A binder at this site on a CENP-V/GFA domain-containing protein had to cover valine, methionine and phenylalanine side chains while accommodating the acids, lysines and exposed backbone around them. Burying the nonpolar surface could pay, but polar groups that lost their water along the way would need new partners.

Target sequence: MASVKGSCNCGSITVSLATPPSKTVACHCRNCRRAGGPYSINYVVDESEVKVDDAQNTLNEYEDYKTASGNLARRNFCKACGSPIYTIDITMPGKLLIKASLFDDIVEDRMDVFLDRKIQWSG

Starting minibinder, 90 residues: NKKIRRFIRNLSERIKNQQLPPSEYKKMAKKFEKLAKETKSPKKRKYYEEATRAFRRLDILAKEGPDKYYGDIQNLLVLPWHALDKLLRQ

Co-folded model of the target and the binder:
């Protein structure tokens, strides 16, 4: 399987995954909705399988201490165009939560978390 | 090996569909701990151990207060799901 590549809206940040992901995670918690729309959709990947190209130095980080779980989430985004790129969750060492929306084709097989907080009209 | 893959596939689907009751977390941790000790594959051992640790933490949180630790449990379920996916793709 060939590697896959995604980009932020302005193109200044690209993300390459060495192995094509097979599943997504949709998080319906409030902070993930604010970061991703009706929910945030992510690929969970081992850090060693990800390359982030930030040659224009537009990647910036927000430390979110007010998550639904109470655990720190380090949300990385493009400061030039606002696109969310990935999140580091303190409880998931060695993993990156890559925004699947950066990629043209998004894997349809998904797991939902915080379903009790899902916006009822969202799919 | 064929039985183990079928077990892992079924468990992955149960996690995805929120059909794994907390009462099973301890048993799952013990199952993956045994698989980790028995395998000769370092790649499989890594993910068996990851699943073991995740289910142990899930078991602890569920026993201390499933409503109180609801958010932690929701978030932590991602880890065994990821480990199982990696095992199925090997």
């Amino acid at each position: 399987m060939a590697s896959v590549k995604g980009s932020c809206n302005c193109g200044s940040i690209t993300v390459s995954l060495a192995t094509p992901p097979s599943k997504t995670v949709a998080c319906h918690c409030r902070n993930c909705r604010r970061a991703g729309g009706p929910y945030s959709i992510n690929y969970v990947v081992d850090e060693s399988e990800v390359k982030v190209d930030d040659a224009q130095n537009t990647l910036n980080e927000y430390e979110d201490y007010k998550t639904a779980s109470g655990n720190l989430a380090r949300r990385n985004f493009c400061k030039a165009c606002g696109s969310p790129i990935y999140t580091i969750d303190i409880t998931m060492p060695g993993k990156l939560l890559i925004k699947a929306s950066l990629f043209d084709d998004i894997v349809e097989d998904r797991m939902d978390v915080f379903l009790d907080r899902k916006i009822q009209w969202s799919g | 090996n064929k039985k183990i893959r079928r077990f892992i596939r079924n468990l992955s689907e149960r996690i995805k569909n929120q059909q794994l009751p907390p009462s099973e977390y301890k048993k799952m941790a013990k199952k993956f701990e045994k698989l980790a000790k028995e395998t000769k594959s370092p790649k499989k051992r890594k993910y068996y151990e990851e699943a073991t640790r995740a289910f142990r933490r899930l078991d602890i949180l569920a026993k201390e207060g499933p409503d109180k630790y609801y958010g932690d449990i929701q978030n932590l379920l991602v880890l065994p799901w990821h480990a199982l996916d990696k095992l199925l793709r090997q």

All structures here were computed, and every effect on binding was estimated from those models, with nothing measured. In the starting model, the binder's fourth helix supplied most of the interface, with support from helices 1 and 3. Each mutant was compared with the parent sequence, meaning the best design at that point.

The first mutant combined E13->H in helix 1 with L79->F in helix 4. E13 had sat near the like charge of target D109, and L79 had rested against target M92. Basically, the pair pushed predicted binding downward. No reliable pose emerged, so contacts could not explain the result. Any relief of charge repulsion may have been outweighed by a poorly fitting ring at position 79.

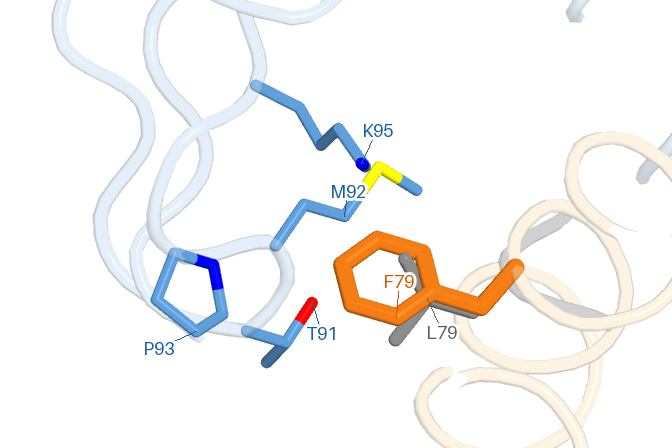
L79->F beside target T91, M92, P93 and K95, with the old side chain in gray, the new one in orange and target residues in blue. Dashes in these pictures mark polar contacts in a single prediction; only those that persist from model to model count as bonds in the text.

K16->I, D72->F and R89->M replaced three polar contacts. K16 had formed a salt bridge with target D109 and leaned on target R110, while D72 had hydrogen-bonded to target N71. R89 had bonded to the backbone of target P20 and touched target S22. The predicted consequence was much poorer binding. The binder could not be placed with confidence. Losing several polar partners at once was a plausible cause, though no single mutation could be blamed.

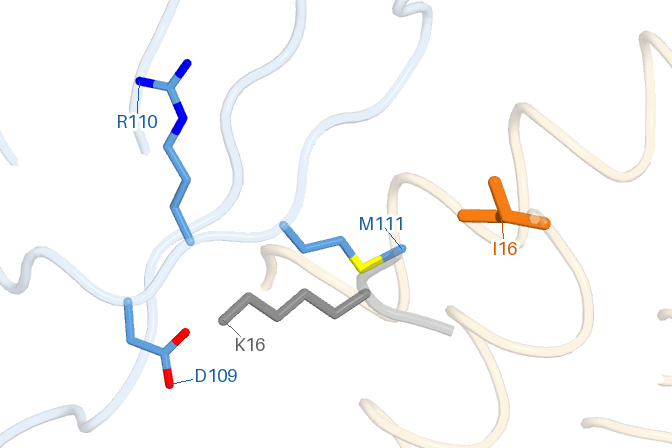
K16->I, overlaid on the parent's pose, with target D109, R110 and M111.

R57->V and V78->L came next. R57, in helix 3, had only grazed target T91, whereas V78 had nestled among target V25, V44 and M92. This mutant probably bound far worse, going by the prediction. Its pose was uncertain. Leucine may have been too large for the valine's niche, or R57 may have mattered more than its slight contact suggested.

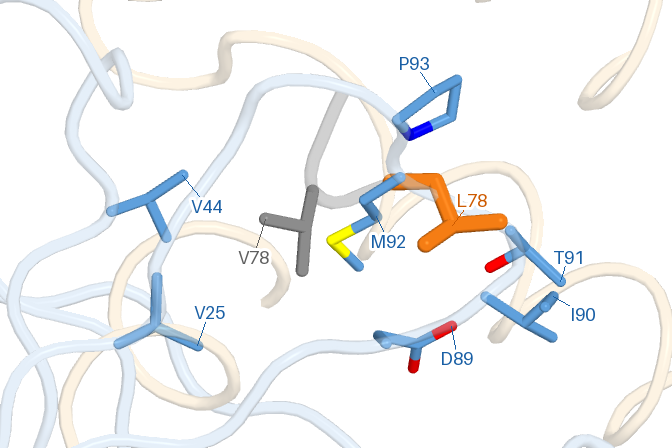
V78->L, overlaid on the parent's pose, with target V25, V44 and D89 through P93.

G71->V and K86->R both lay in helix 4. G71 had brushed target A68, S69 and F114, and K86 had formed a salt bridge with target E49. The mutant was expected to bind less tightly than the parent sequence. V71 settled against those same residues and R86 kept the bridge, but binder Y70 lost its packing against target F114. The added valine may have disturbed its neighbour, trading one contact for another.

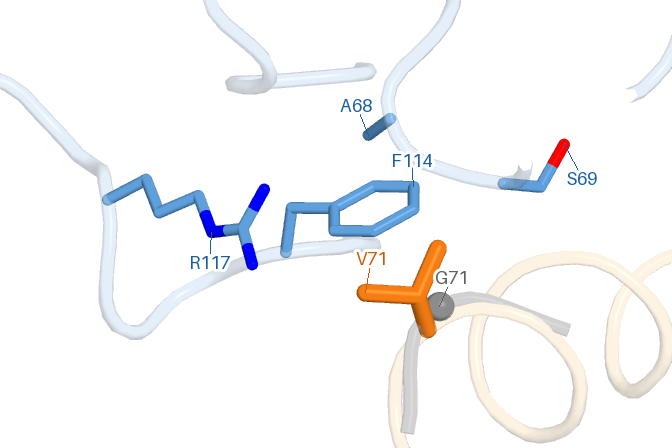
G71->V with target A68, S69, F114 and R117.

W81->F and H82->T shrank adjacent side chains in helix 4. W81 had lain against target K23 and M111. H82 had hydrogen-bonded to the backbone of target V44 and contacted target V44, V45 and K95. Versus the parent sequence, the mutant was predicted to bind about equally well. F81 kept the tryptophan's partners and added target V25, while T82 retained only packing against target V44. Gains and losses may have cancelled, and neither mutation was kept.

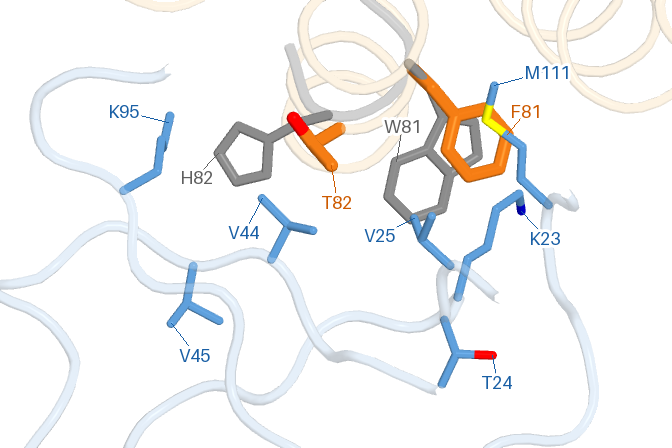
W81->F and H82->T with target K23, V25, V44, V45, K95 and M111.

K46->M altered a helix 3 residue at the fringe of target D46, and L79->N replaced the leucine resting on target M92. Computed affinity was lower than for the parent sequence. M46 found no lasting contact, and N79 exchanged the packing for a hydrogen bond to the backbone of target T91. That bond may have been poor compensation for leucine's nonpolar fit.

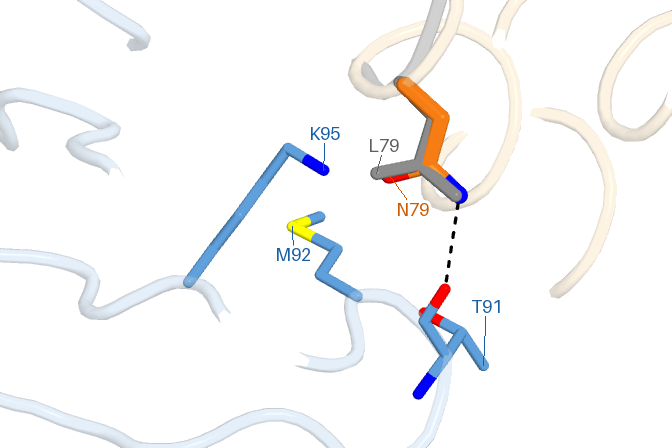
L79->N with target T91, M92 and K95.

R57->K, L77->K and K86->L were made together. R57 and L77 had lightly touched target T91 and M111 respectively, and K86 had paired with target E49. In short, the set drove predicted binding sharply down. There was no dependable pose to inspect. Leucine could not have preserved the salt bridge, which offered one explanation, but either new lysine could also have contributed.

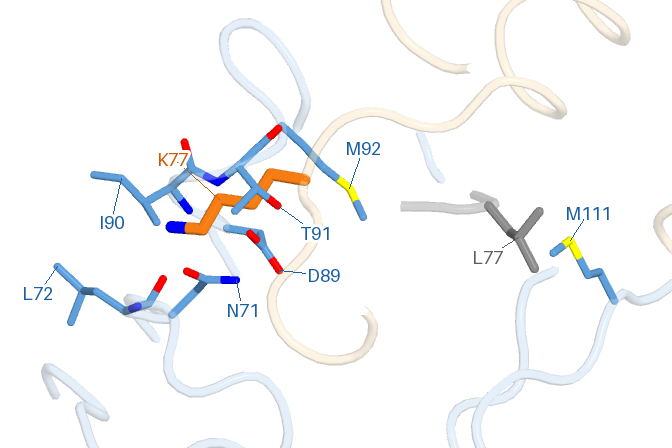
L77->K, overlaid on the parent's pose, with target N71, L72, D89 through M92, and M111.

I8->L changed a helix 1 residue with no regular target contact, while H82->F removed the histidine that had bonded to the backbone of target V44. As for the consequence, modelled binding held about level. L8 stayed out of the interface, and F82 lay against target V44, D46 and K95. Packing by the ring apparently made up for the missing hydrogen bond. The starting design remained the parent sequence.

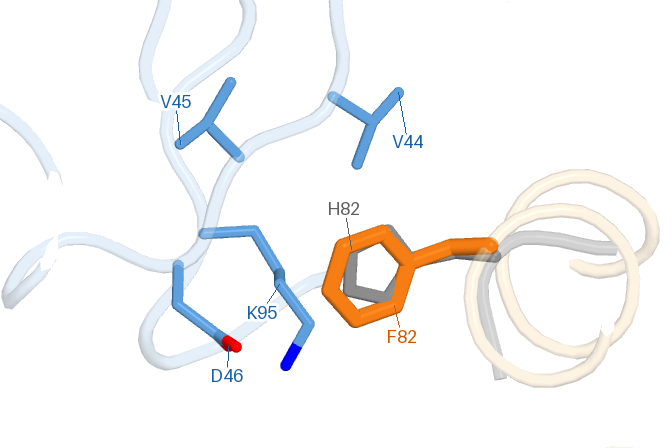
H82->F with target V44, V45, D46 and K95.

Q74->E, W81->F and R89->Q were spread along helix 4. Q74 had touched target F114 and bonded to its backbone, W81 had covered target K23 and M111, and R89 had reached target P20 and S22. The model indicated that this mutant probably bound better, and it became the parent sequence. E74 hydrogen-bonded to the backbone of target F114 and L115 and contacted target V113, despite the nearby like charge of target D116. F81 again added target V25, and Q89 kept the bond to target P20. Backbone bonding and the smaller ring's fit may both have helped, but their shares could not be separated.

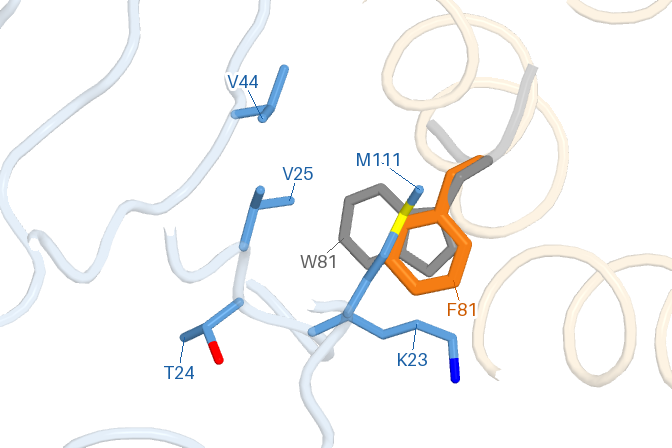
W81->F with target K23, T24, V25, V44 and M111.

K16->W and K86->H put rings in place of the lysines that had bridged to target D109 and E49. K16 had also run alongside target R110 and M111. The mutant was expected to bind far less tightly than the parent sequence. No trustworthy arrangement of the complex was found, although the loss of both salt bridges was a reasonable suspect.

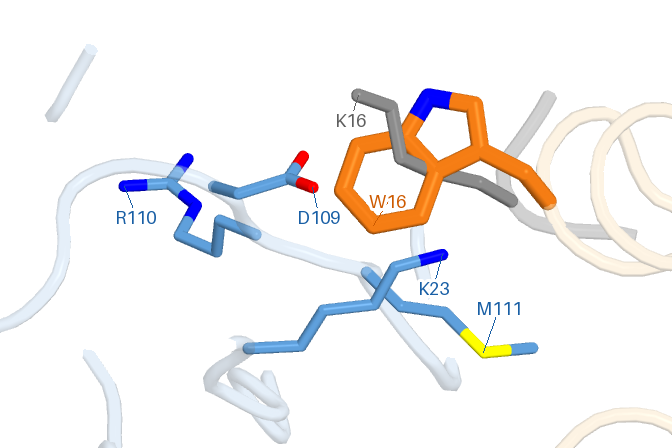
K16->W with target K23, D109, R110 and M111.

L77->R was paired with H82->F. L77 had only skimmed target M111, and H82 still had its backbone bond and its contacts with target V44, V45 and K95. Versus the parent sequence, the pair bound better in the prediction, and both mutations were carried forward. R77 lay along target M111 and hydrogen-bonded to the backbone of target D112. F82 covered target V44, V45, D46 and K95, and binder D85 gained a salt bridge with target K23. Arginine's long stem and polar tip seemed suited to a methionine beside exposed backbone. H82->F had earlier been part of a neutral mutant, which pointed toward R77, though the different background left that unproven.

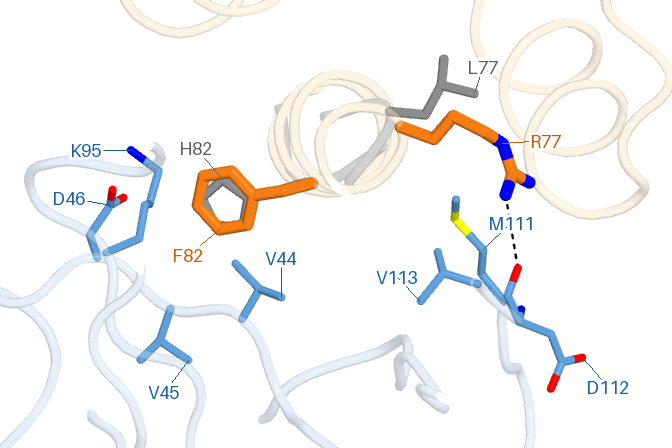
H82->F and L77->R with target V44, V45, D46, K95, M111, D112 and V113.

N10->R, R77->A and F81->W followed. N10 had no stable target partner, R77 had engaged target M111 and D112, and F81 had met target K23, V25 and M111. Predicted affinity was far lower than for the parent sequence. R10 remained uninvolved, and A77 lost the backbone bond and scarcely reached target M111. W81 kept its predecessor's contacts and added target R110, while binder K16 lost its packing on target R110 and M111. Shortening residue 77 was a likely cost, and the larger ring may also have displaced K16.

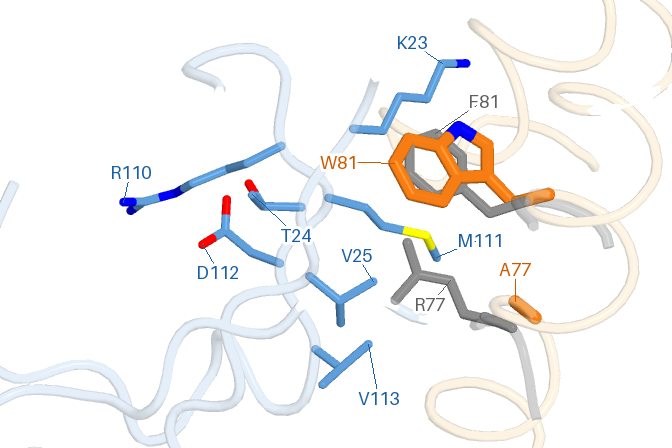
F81->W and R77->A with target K23, V25, R110, M111 and D112.

D72->L removed the aspartate that had hydrogen-bonded to target N71, and P80->V replaced a helix 4 proline with no persistent target contact. Basically, these mutations pushed predicted binding upward, and both entered the parent sequence. L72 rested on target T91, while V80 still made no steady contact. Binder E74, N75 and L79 gained packing against target V113, M92 and K95 respectively, although some packing elsewhere was lost. Proline cannot donate a helical backbone hydrogen bond, so its removal may have let the helix settle differently. The leucine's new contact could equally have helped.

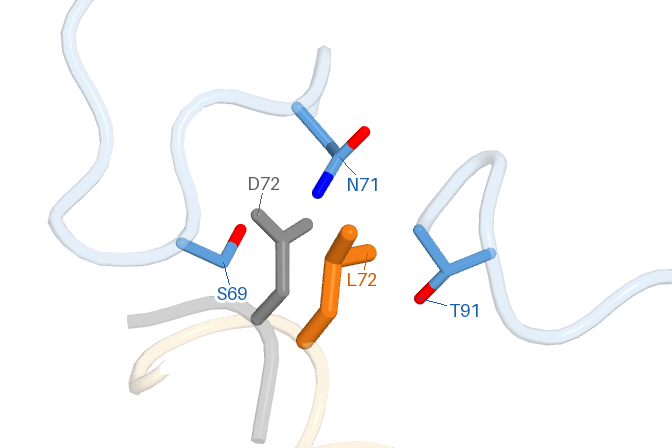
D72->L with target S69, N71 and T91.

N1->D changed the binder's first residue, which had no settled target contact. E74->Q restored glutamine where glutamate had touched target V113 and F114 and bonded to the latter's backbone. The computed consequence was essentially unchanged binding, and the parent sequence stood. D1 found no partner and Q74 reproduced the glutamate's contacts, suggesting that position 74 did not need a charge. Binder R77 lost its bond to target D112, so that bond seemed dispensable here.

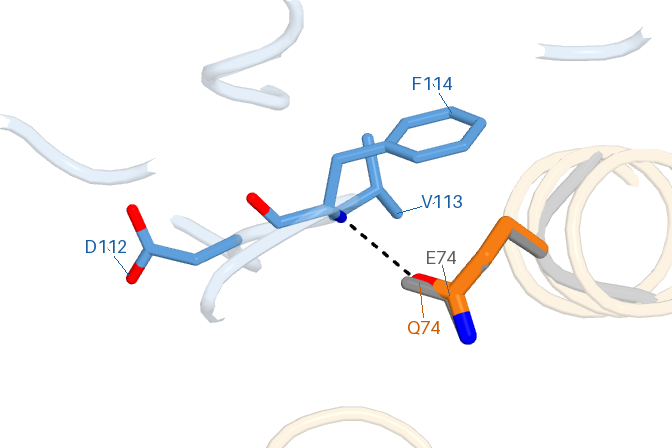
E74->Q with target D112, V113 and F114.

I15->Y and V78->I enlarged two nonpolar residues. I15, in helix 1, had made only glancing contact with target M111, and V78 had sat against target V25, M92 and M111. By the prediction, this mutant probably bound worse. Y15 pressed against target M111, and I78 exchanged that partner for target V113. Binder L79 lost target K95, and binder F82 lost target P21 and K23. Extra bulk at either position may have shifted helix 4 out of its seat.

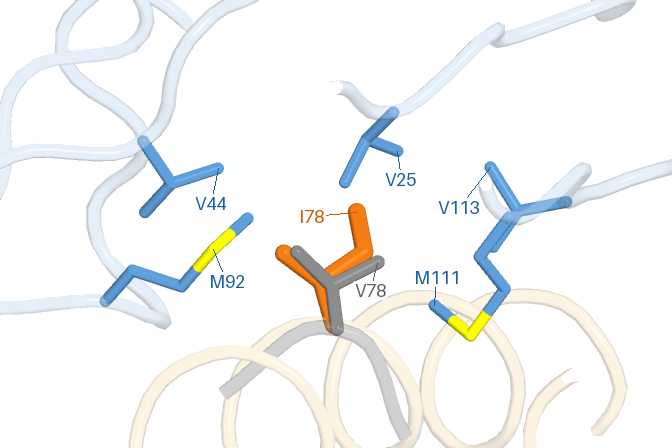
V78->I with target V25, V44, M92, M111 and V113.

L79->D and K86->N replaced a leucine lying against target M92 and K95 and the lysine paired with target E49. The mutant was expected to bind much less tightly than the parent sequence. D79 still touched target M92 but made no salt bridge with target K95, and N86 had no steady partner. The broken bridge to target E49 and a charge set against methionine were both plausible costs.

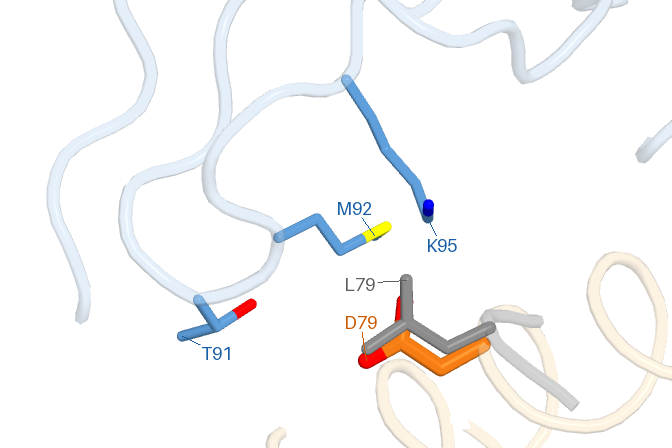
L79->D with target T91, M92 and K95.

The best design overall carried D72->L, Q74->E, L77->R, P80->V, W81->F, H82->F and R89->Q. It was predicted to bind far better than the starting design, and its interface was modelled with confidence.

Final sequence: NKKIRRFIRNLSERIKNQQLPPSEYKKMAKKFEKLAKETKSPKKRKYYEEATRAFRRLDILAKEGPDKYYGLIENLRVLVFFALDKLLQQ

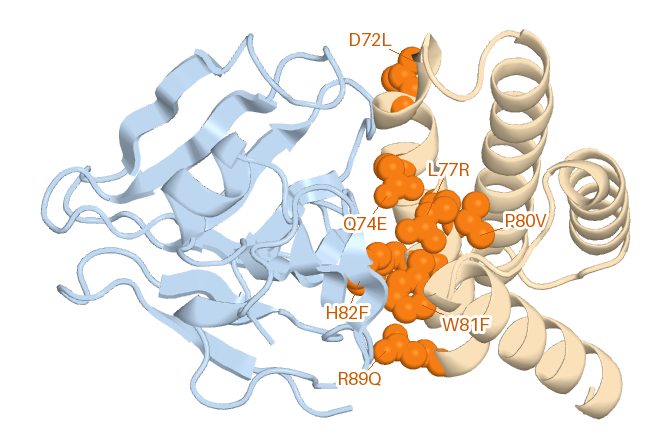
The whole final complex, with the target in pale blue, the binder in pale orange and side chains that differ from the start as orange spheres.

The predictions favored a helix with a closely fitted nonpolar middle, although mutations always came in groups and each preference was therefore an inference. Binder V78 and L79 supplied aliphatic packing around target V25, M92 and M111. Phenylalanine suited position 81, against target K23 and M111, and position 82, against target P21, K23 through V25, Y43 and V44. Leucine at 72 was favored together with valine in place of proline at 80.

Around that middle, the models favored polar side chains that reached target backbone: glutamate or glutamine at 74 for target F114, arginine at 77 along target M111 to D112, and D85 and Q89 for target S22 and P20. They also favored keeping lysines at 16 and 86, opposite target D109 and E49. The changes to avoid, on these predictions, were replacing either lysine, enlarging V78, making L79 aromatic or polar, and substituting R57, since every mutant containing one of them fared worse.